User: The target is a Crp/Fnr-family transcriptional regulator from Sphingobium.

Target sequence: MSSLDIPHAAMKDSITTLNLAAHWPLGRPDRDMINALACRTLPPLRTGTDLFAQGDRLTSIFLLLEGWAARYKMLEDGRRQIVSLLLPGDLCDPFCFLLHRADHGVTALTPIKVAEVGRNQFEEIALSHPEVTRAMWINALITASIQREWCVNLGRRTALERFSHLFCELYHRLLTVGLVSGGGFHFPVTQLELADATGLTMVHTNRILQEMRRQRLIELHRRHLVVPDLAALERVCAFDPYYLHPAAQETS

Starting minibinder: MPKRNEYGLTAEEDIADFERTFERMSPVILAALIQSALNRGELSGEQARAGRRTRRRALRMIAAL

Modelled complex:
Amino acid sequence: MSSLDIPHAAMKDSITTLNLAAHWPLGRPDRDMINALACRTLPPLRTGTDLFAQGDRLTSIFLLLEGWAARYKMLEDGRRQIVSLLLPGDLCDPFCFLLHRADHGVTALTPIKVAEVGRNQFEEIALSHPEVTRAMWINALITASIQREWCVNLGRRTALERFSHLFCELYHRLLTVGLVSGGGFHFPVTQLELADATGLTMVHTNRILQEMRRQRLIELHRRHLVVPDLAALERVCAFDPYYLHPAAQETS
Amino acid sequence: MPKRNEYGLTAEEDIADFERTFERMSPVILAALIQSALNRGELSGEQARAGRRTRRRALRMIAAL
Repeated sequence: MSSLDIPHAAMKDSITTLNLAAHWPLGRPDRDMINALACRTLPPLRTGTDLFAQGDRLTSIFLLLEGWAARYKMLEDGRRQIVSLLLPGDLCDPFCFLLHRADHGVTALTPIKVAEVGRNQFEEIALSHPEVTRAMWINALITASIQREWCVNLGRRTALERFSHLFCELYHRLLTVGLVSGGGFHFPVTQLELADATGLTMVHTNRILQEMRRQRLIELHRRHLVVPDLAALERVCAFDPYYLHPAAQETS
Repeated sequence: MPKRNEYGLTAEEDIADFERTFERMSPVILAALIQSALNRGELSGEQARAGRRTRRRALRMIAAL
């Protein structure tokens, strides 16, 4: 009750604010600006709804506030490749105004809640809050770094290594925004979506998940994934978090 | 009659709208990144002076559009 004269929303950063602040120092005014942007939400989008499709004009930046989404491309014959996962706190796509039309689609893997930032709002924010623009730039660079690592997954890692690496990556990304608890996190990705992300068949995906459970590398129950021993999972794929550019390395 | 897209624009108008957006947003982003570098002390001496000049030029470009 004592908190009625202190607005909880004013003291609590949005999940996107946490994500951006993890990689670039943001003071209170900058955080408050992102928090305000995060309040400008669209009606929730249902599972399977595209936030945008390949060929759409890129007229807005979206902040993913709740739920999971995926960047994907479709081949001519209908095969789908999921090229990245969008997690709560992620941006989609912070400098979209420099591109004419989308080269990929973004689809909801769960019901999602997004905030929208149009080009007039972006201009105002960029000029008035340059540190926010810098944080968005860093976010775009880290997104590119993640894409390069997914290329390594698809091209050189074995199926077991590929899944281990993906789960380590998700663990670290979700930890950054405070969504890991007790070594676990909400994991609403279906086996079909995992197959599409890893370039494997549904059958092969199921086999790898069963093997990982048998080895006690993961526990997966009711859309909740637990990593009992993160170091053990990381050893399977020689996971190195450097490509995620963790912020805790400041020595001076 | 030229076809119009989901925004009421012909193909020519759509490309022109994008070109105007790009022309405006490029100096906006540049000005913001330079100001951040200045704020963080990442430019010193002559670099800082050059950065400030470049930012002022970018802002003049925005104003002229």

All structures and binding effects discussed here are computed rather than measured. How does a mutant with F18Y, F22W, A37G and E42Q fare?

Advisor: It comes out far behind the starting design in the prediction. On the binder's first helix, F18 rests against target L98, L99 and H100, with F22 also on L98, and larger rings may fit poorly there. A37G may loosen that helix, while E42Q removes a loop charge that pairs with target R134. The mutant has no reliable pose, so these explanations are inferences.

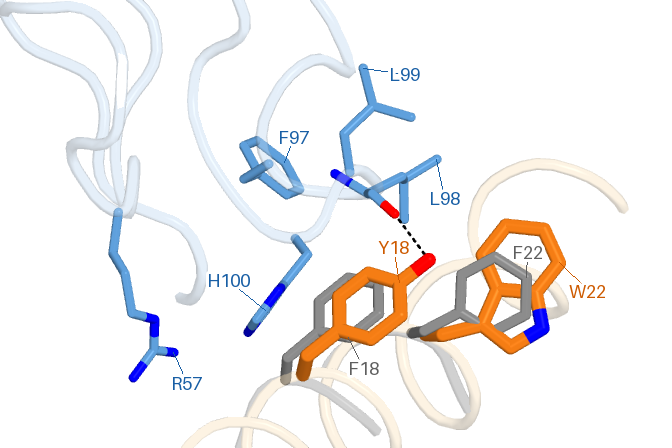
F18Y and F22W near target L98, L99 and H100, with old side chains gray, new ones orange and target residues blue. The close-ups each come from a single predicted structure, whose polar contacts are dashed; the text counts only contacts that most of the models share.

User: What about F18W, F22A, L33A and N39E?

Advisor: Predicted affinity is far lower, and the placement is uncertain. The alanines trim side chains that cover target L98 and target T133, R134 and W137. N39E puts an acid where the binder hydrogen-bonds to target E131, inviting repulsion.

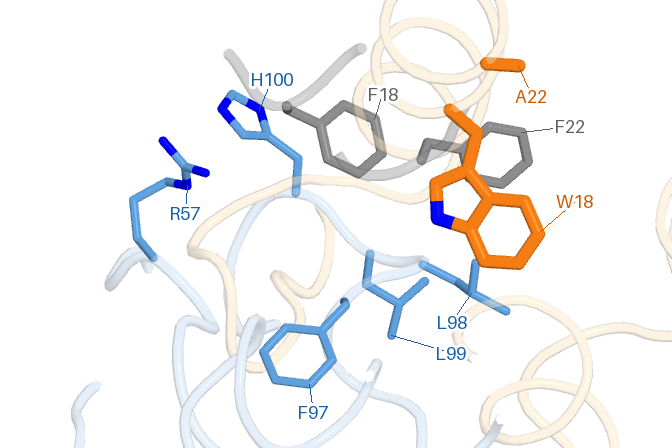
F18W and F22A, overlaid on the earlier pose, beside target L98, L99 and H100.

User: And Y7H, D14A, R40P and L59M?

Advisor: This is expected to be a much weaker binder. Its new contacts are unclear, but alanine cannot keep D14's salt bridges to target R57 and R101, and proline may distort the end of the first helix.

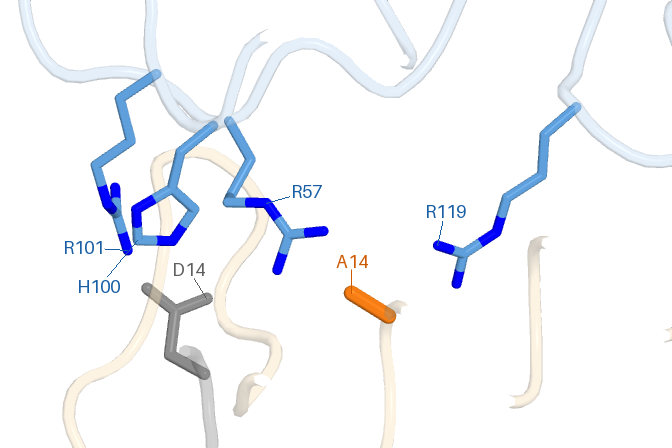
D14A, overlaid on the earlier pose, with target R57, H100 and R101.

User: What do V28I and R40E do?

Advisor: The pair is predicted to be very harmful, leaving no dependable pose. Binder V28 lies against target E123 and L127, and binder R40 against target W24 and P25. Isoleucine may crowd its site, and glutamate may be repelled by nearby target E131.

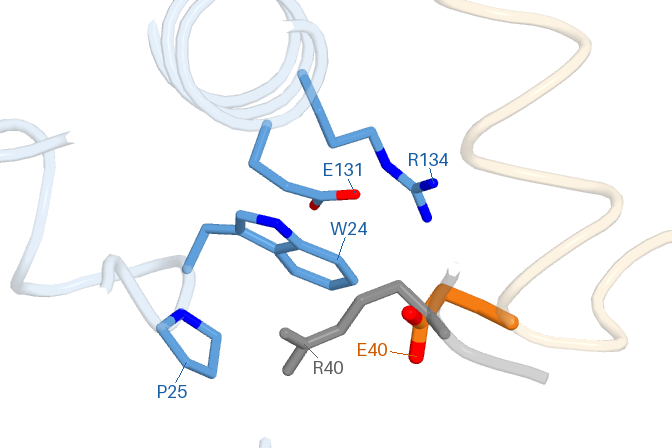
R40E with target W24, P25, E131 and R134.

User: How about F18M with R24N?

Advisor: The modelled interface deteriorates sharply, with no clear binding mode. Methionine lacks the flat ring that F18 lays on the target loop, and asparagine cannot replace binder R24's salt bridge to target E123. Either loss could be responsible.

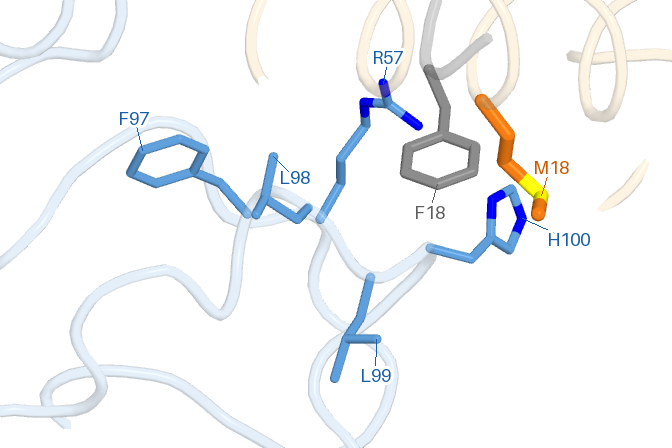
F18M beside target L98, L99 and H100.

User: D14L and L59Y?

Advisor: This mutant falls far behind in the prediction and cannot be placed reliably. Leucine offers no charge to target R57 and R101. On the second helix, binder L59 only grazes target L127, so the tyrosine's role is unclear.

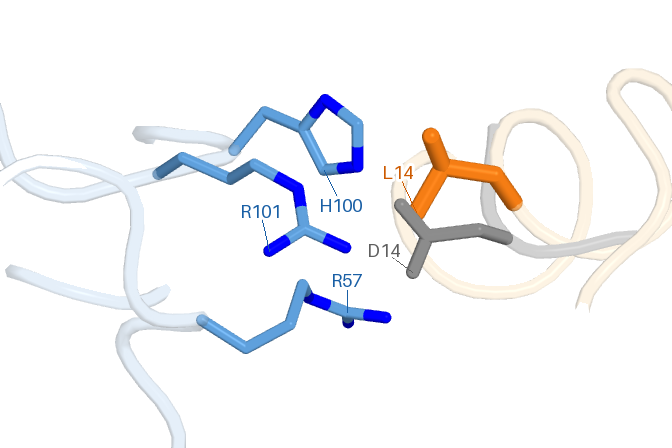
D14L, overlaid on the earlier pose, near target R57, H100 and R101.

User: What happens with F18Q and R40D?

Advisor: Predicted affinity drops steeply. The pose is unresolved, but glutamine probably covers the target's leucines poorly, and aspartate again brings negative charge near target E131.

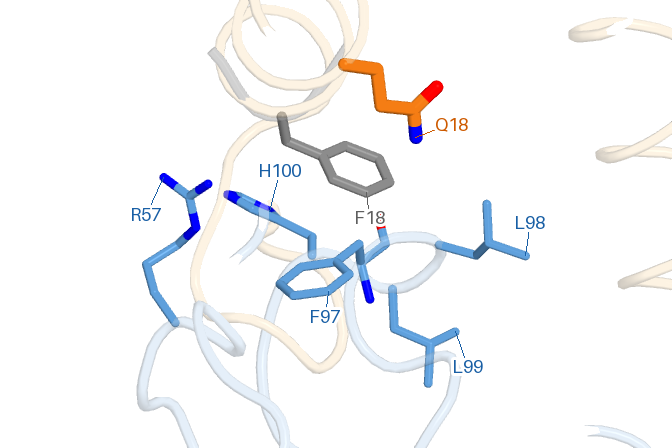
F18Q, overlaid on the earlier pose, by target L98, L99 and H100.

User: And E6R, F18H, M25T and R40N?

Advisor: Together they are predicted to be very harmful, and no trustworthy pose emerges. E6R reverses a loop charge that pairs with target R101. F18H and M25T make hydrophobic positions more polar, the latter facing target F97, F122 and E123. R40N's effect cannot be separated from theirs.

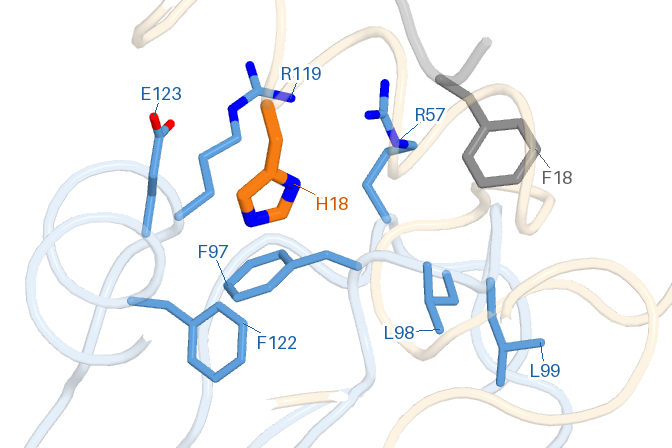
F18H, overlaid on the earlier pose, with target F97, L98 and L99.

User: What about N5D, R24H, I29L and A32K?

Advisor: A much weaker binder is expected, with uncertain geometry. Binder A32 sits against target A126, P130 and T133, probably leaving little room for lysine. I29L reshapes a side chain touching target F95, L98 and F122, and R24H likely gives up the salt bridge to target E123.

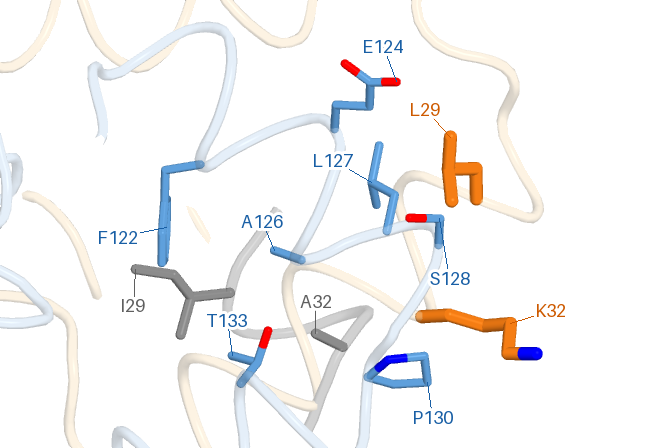
I29L and A32K, overlaid on the earlier pose, near target F122, A126, P130 and T133.

User: How do K3N and M25I fare?

Advisor: They come out ahead in the prediction, and this mutant becomes the current lead. Binder position 3, in the opening loop, makes no lasting contact before or after. I25 keeps methionine's contacts with target F97 and F122, though not E123 in this model. A stiffer, branched hydrophobe may suit that aromatic patch, but neither mutation is tested alone.

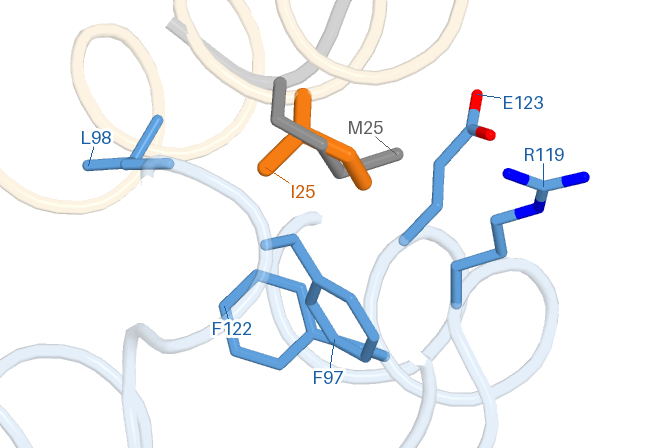
M25I with target F97, F122 and E123.

User: What if that lead takes E6P, Y7L, I15Q and R40N?

Advisor: The modelled interface improves, and all four carry forward. In the loop, P6 rests on target R57, giving up a salt bridge to target R101 but removing an acid near target D56. L7 shifts from target R57 to T59, and binder R4 now meets target G55. Q15, like isoleucine, only brushes target H100.

N40 keeps target W24, loses P25 and adds a hydrogen bond to E131, which suits a neutral amide. R40N also appears in an earlier losing mutant, so the accompanying mutations evidently matter.

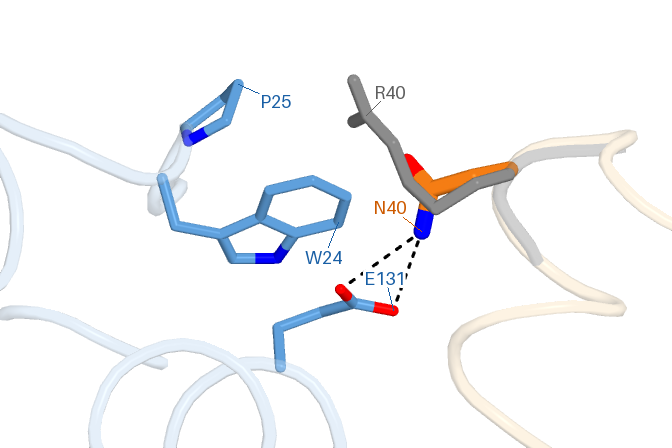
R40N beside target W24, P25 and E131.

User: And E23A with P27L?

Advisor: Predicted affinity is higher, making this the current lead. Neither first-helix position steadily touches the target before or after, so direct contacts do not explain the gain. Replacing a mid-helix proline may regularize the helix, and alanine also favors helices.

Packing shifts elsewhere: binder I25 gains target L98 and binder L59 gains target L127, while I29 loses target L98 and F122, and L33 loses target T133.

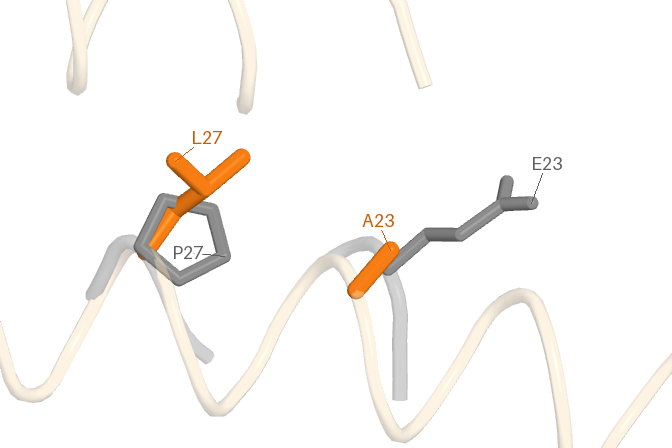
E23A and P27L, with no target residue close enough to draw.

User: What do D17S and A32Q do?

Advisor: They land far behind the current lead in the prediction, without a reliable pose. Serine cannot maintain D17's salt bridges to target R57 and R119, and glutamine may be too bulky against target P130 and T133.

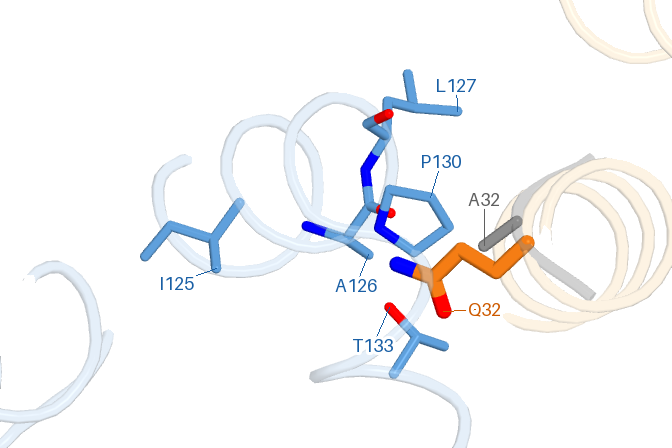
A32Q, overlaid on the earlier pose, near target A126, P130 and T133.

User: How about F18E, F22Y, I25T and L33F?

Advisor: The modelled interface deteriorates greatly. E18 retains target H100 but loses L98 and L99, while T25 retains target L98 but loses F97, F122 and E123. Binder D14's hydrogen bond to target H100 also disappears. Y22 still touches target L98, and F33 adds target T133 and W137, but lost hydrophobic packing at 18 and 25 plausibly outweighs that.

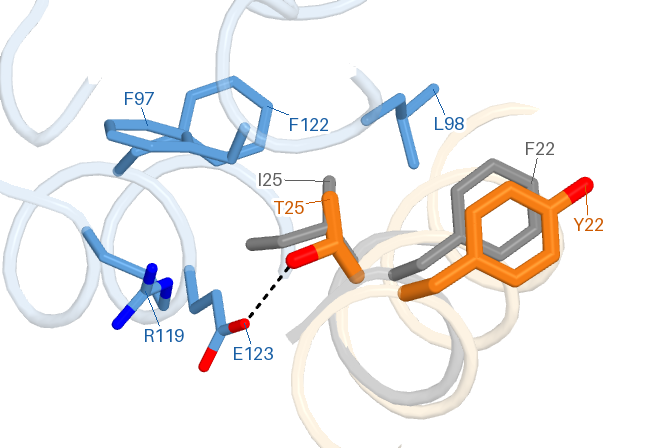
I25T and F22Y with target F97, L98 and F122.

User: D14F and F18E?

Advisor: This mutant is expected to bind much more weakly. F14 lies against target R57 but forfeits the salt bridges to R57 and R101. E18 hydrogen-bonds to target H100 yet leaves L98 and L99. Swapping the places of acid and ring appears to mismatch both sites.

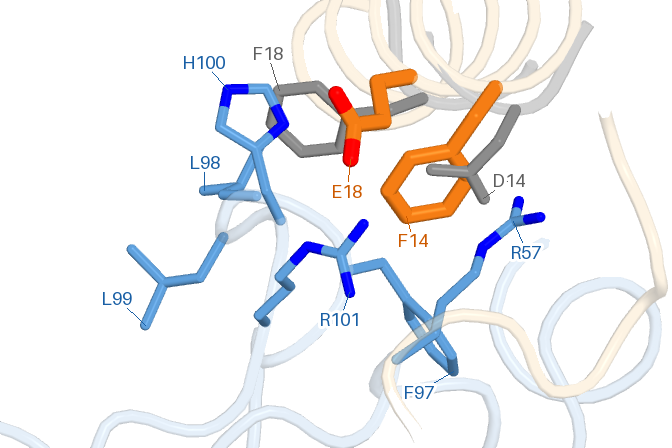
F18E and D14F near target R57, L98, H100 and R101.

User: And N3L, L7I, R24K and N40L?

Advisor: The set is predicted to be very harmful, and its pose is uncertain. Leucine cannot reproduce N40's hydrogen bond to target E131. The other mutations look milder: N3 now bonds to target D56 through its backbone, I7 stays hydrophobic and K24 stays positive. Still, none can be ruled out.

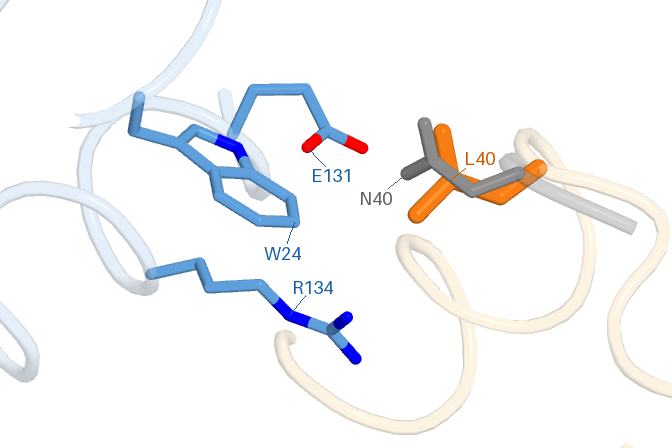
N40L with target W24, E131 and R134.

User: Which design is best overall?

Advisor: The lead carrying K3N, E6P, Y7L, I15Q, E23A, M25I, P27L and R40N comes out far ahead of the start in the prediction, with a confidently modelled interface.

Final sequence: MPNRNPLGLTAEEDQADFERTFARISLVILAALIQSALNNGELSGEQARAGRRTRRRALRMIAAL

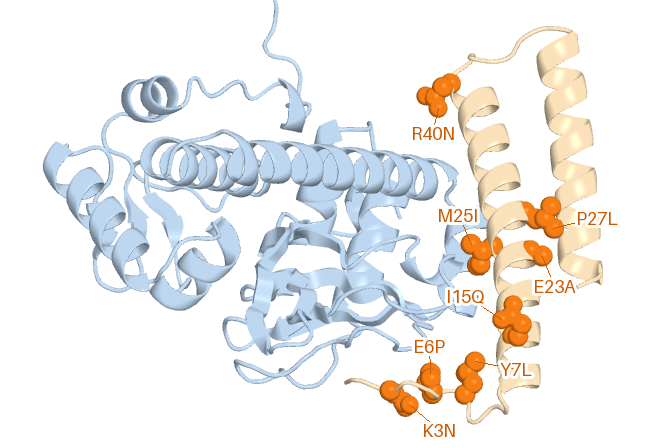
The final complex, with the target pale blue, the binder pale orange and side chains that differ from the start as orange spheres.

User: What does this target want from a binder?

Advisor: The predictions favor a helix with a hydrophobic center: phenylalanines at 18 and 22 around target L98, isoleucine at 25 against target F97 and F122, aliphatic side chains at 28, 29 and 33, and a small alanine at 32.

Around that center, they favor complementary charges, with binder D14 and D17 facing target R57, R101 and R119, binder R24 facing target E123, and binder E42 facing target R134. Neutral polar residues at 36, 39 and 40 hydrogen-bond to target E131.

They argue against replacing F18, removing the acids at 14 or 17, a polar residue at 25, bulk at 32, acids at 39 or 40, and possibly proline at 27. Because every mutant combines mutations, each single-position preference remains an inference.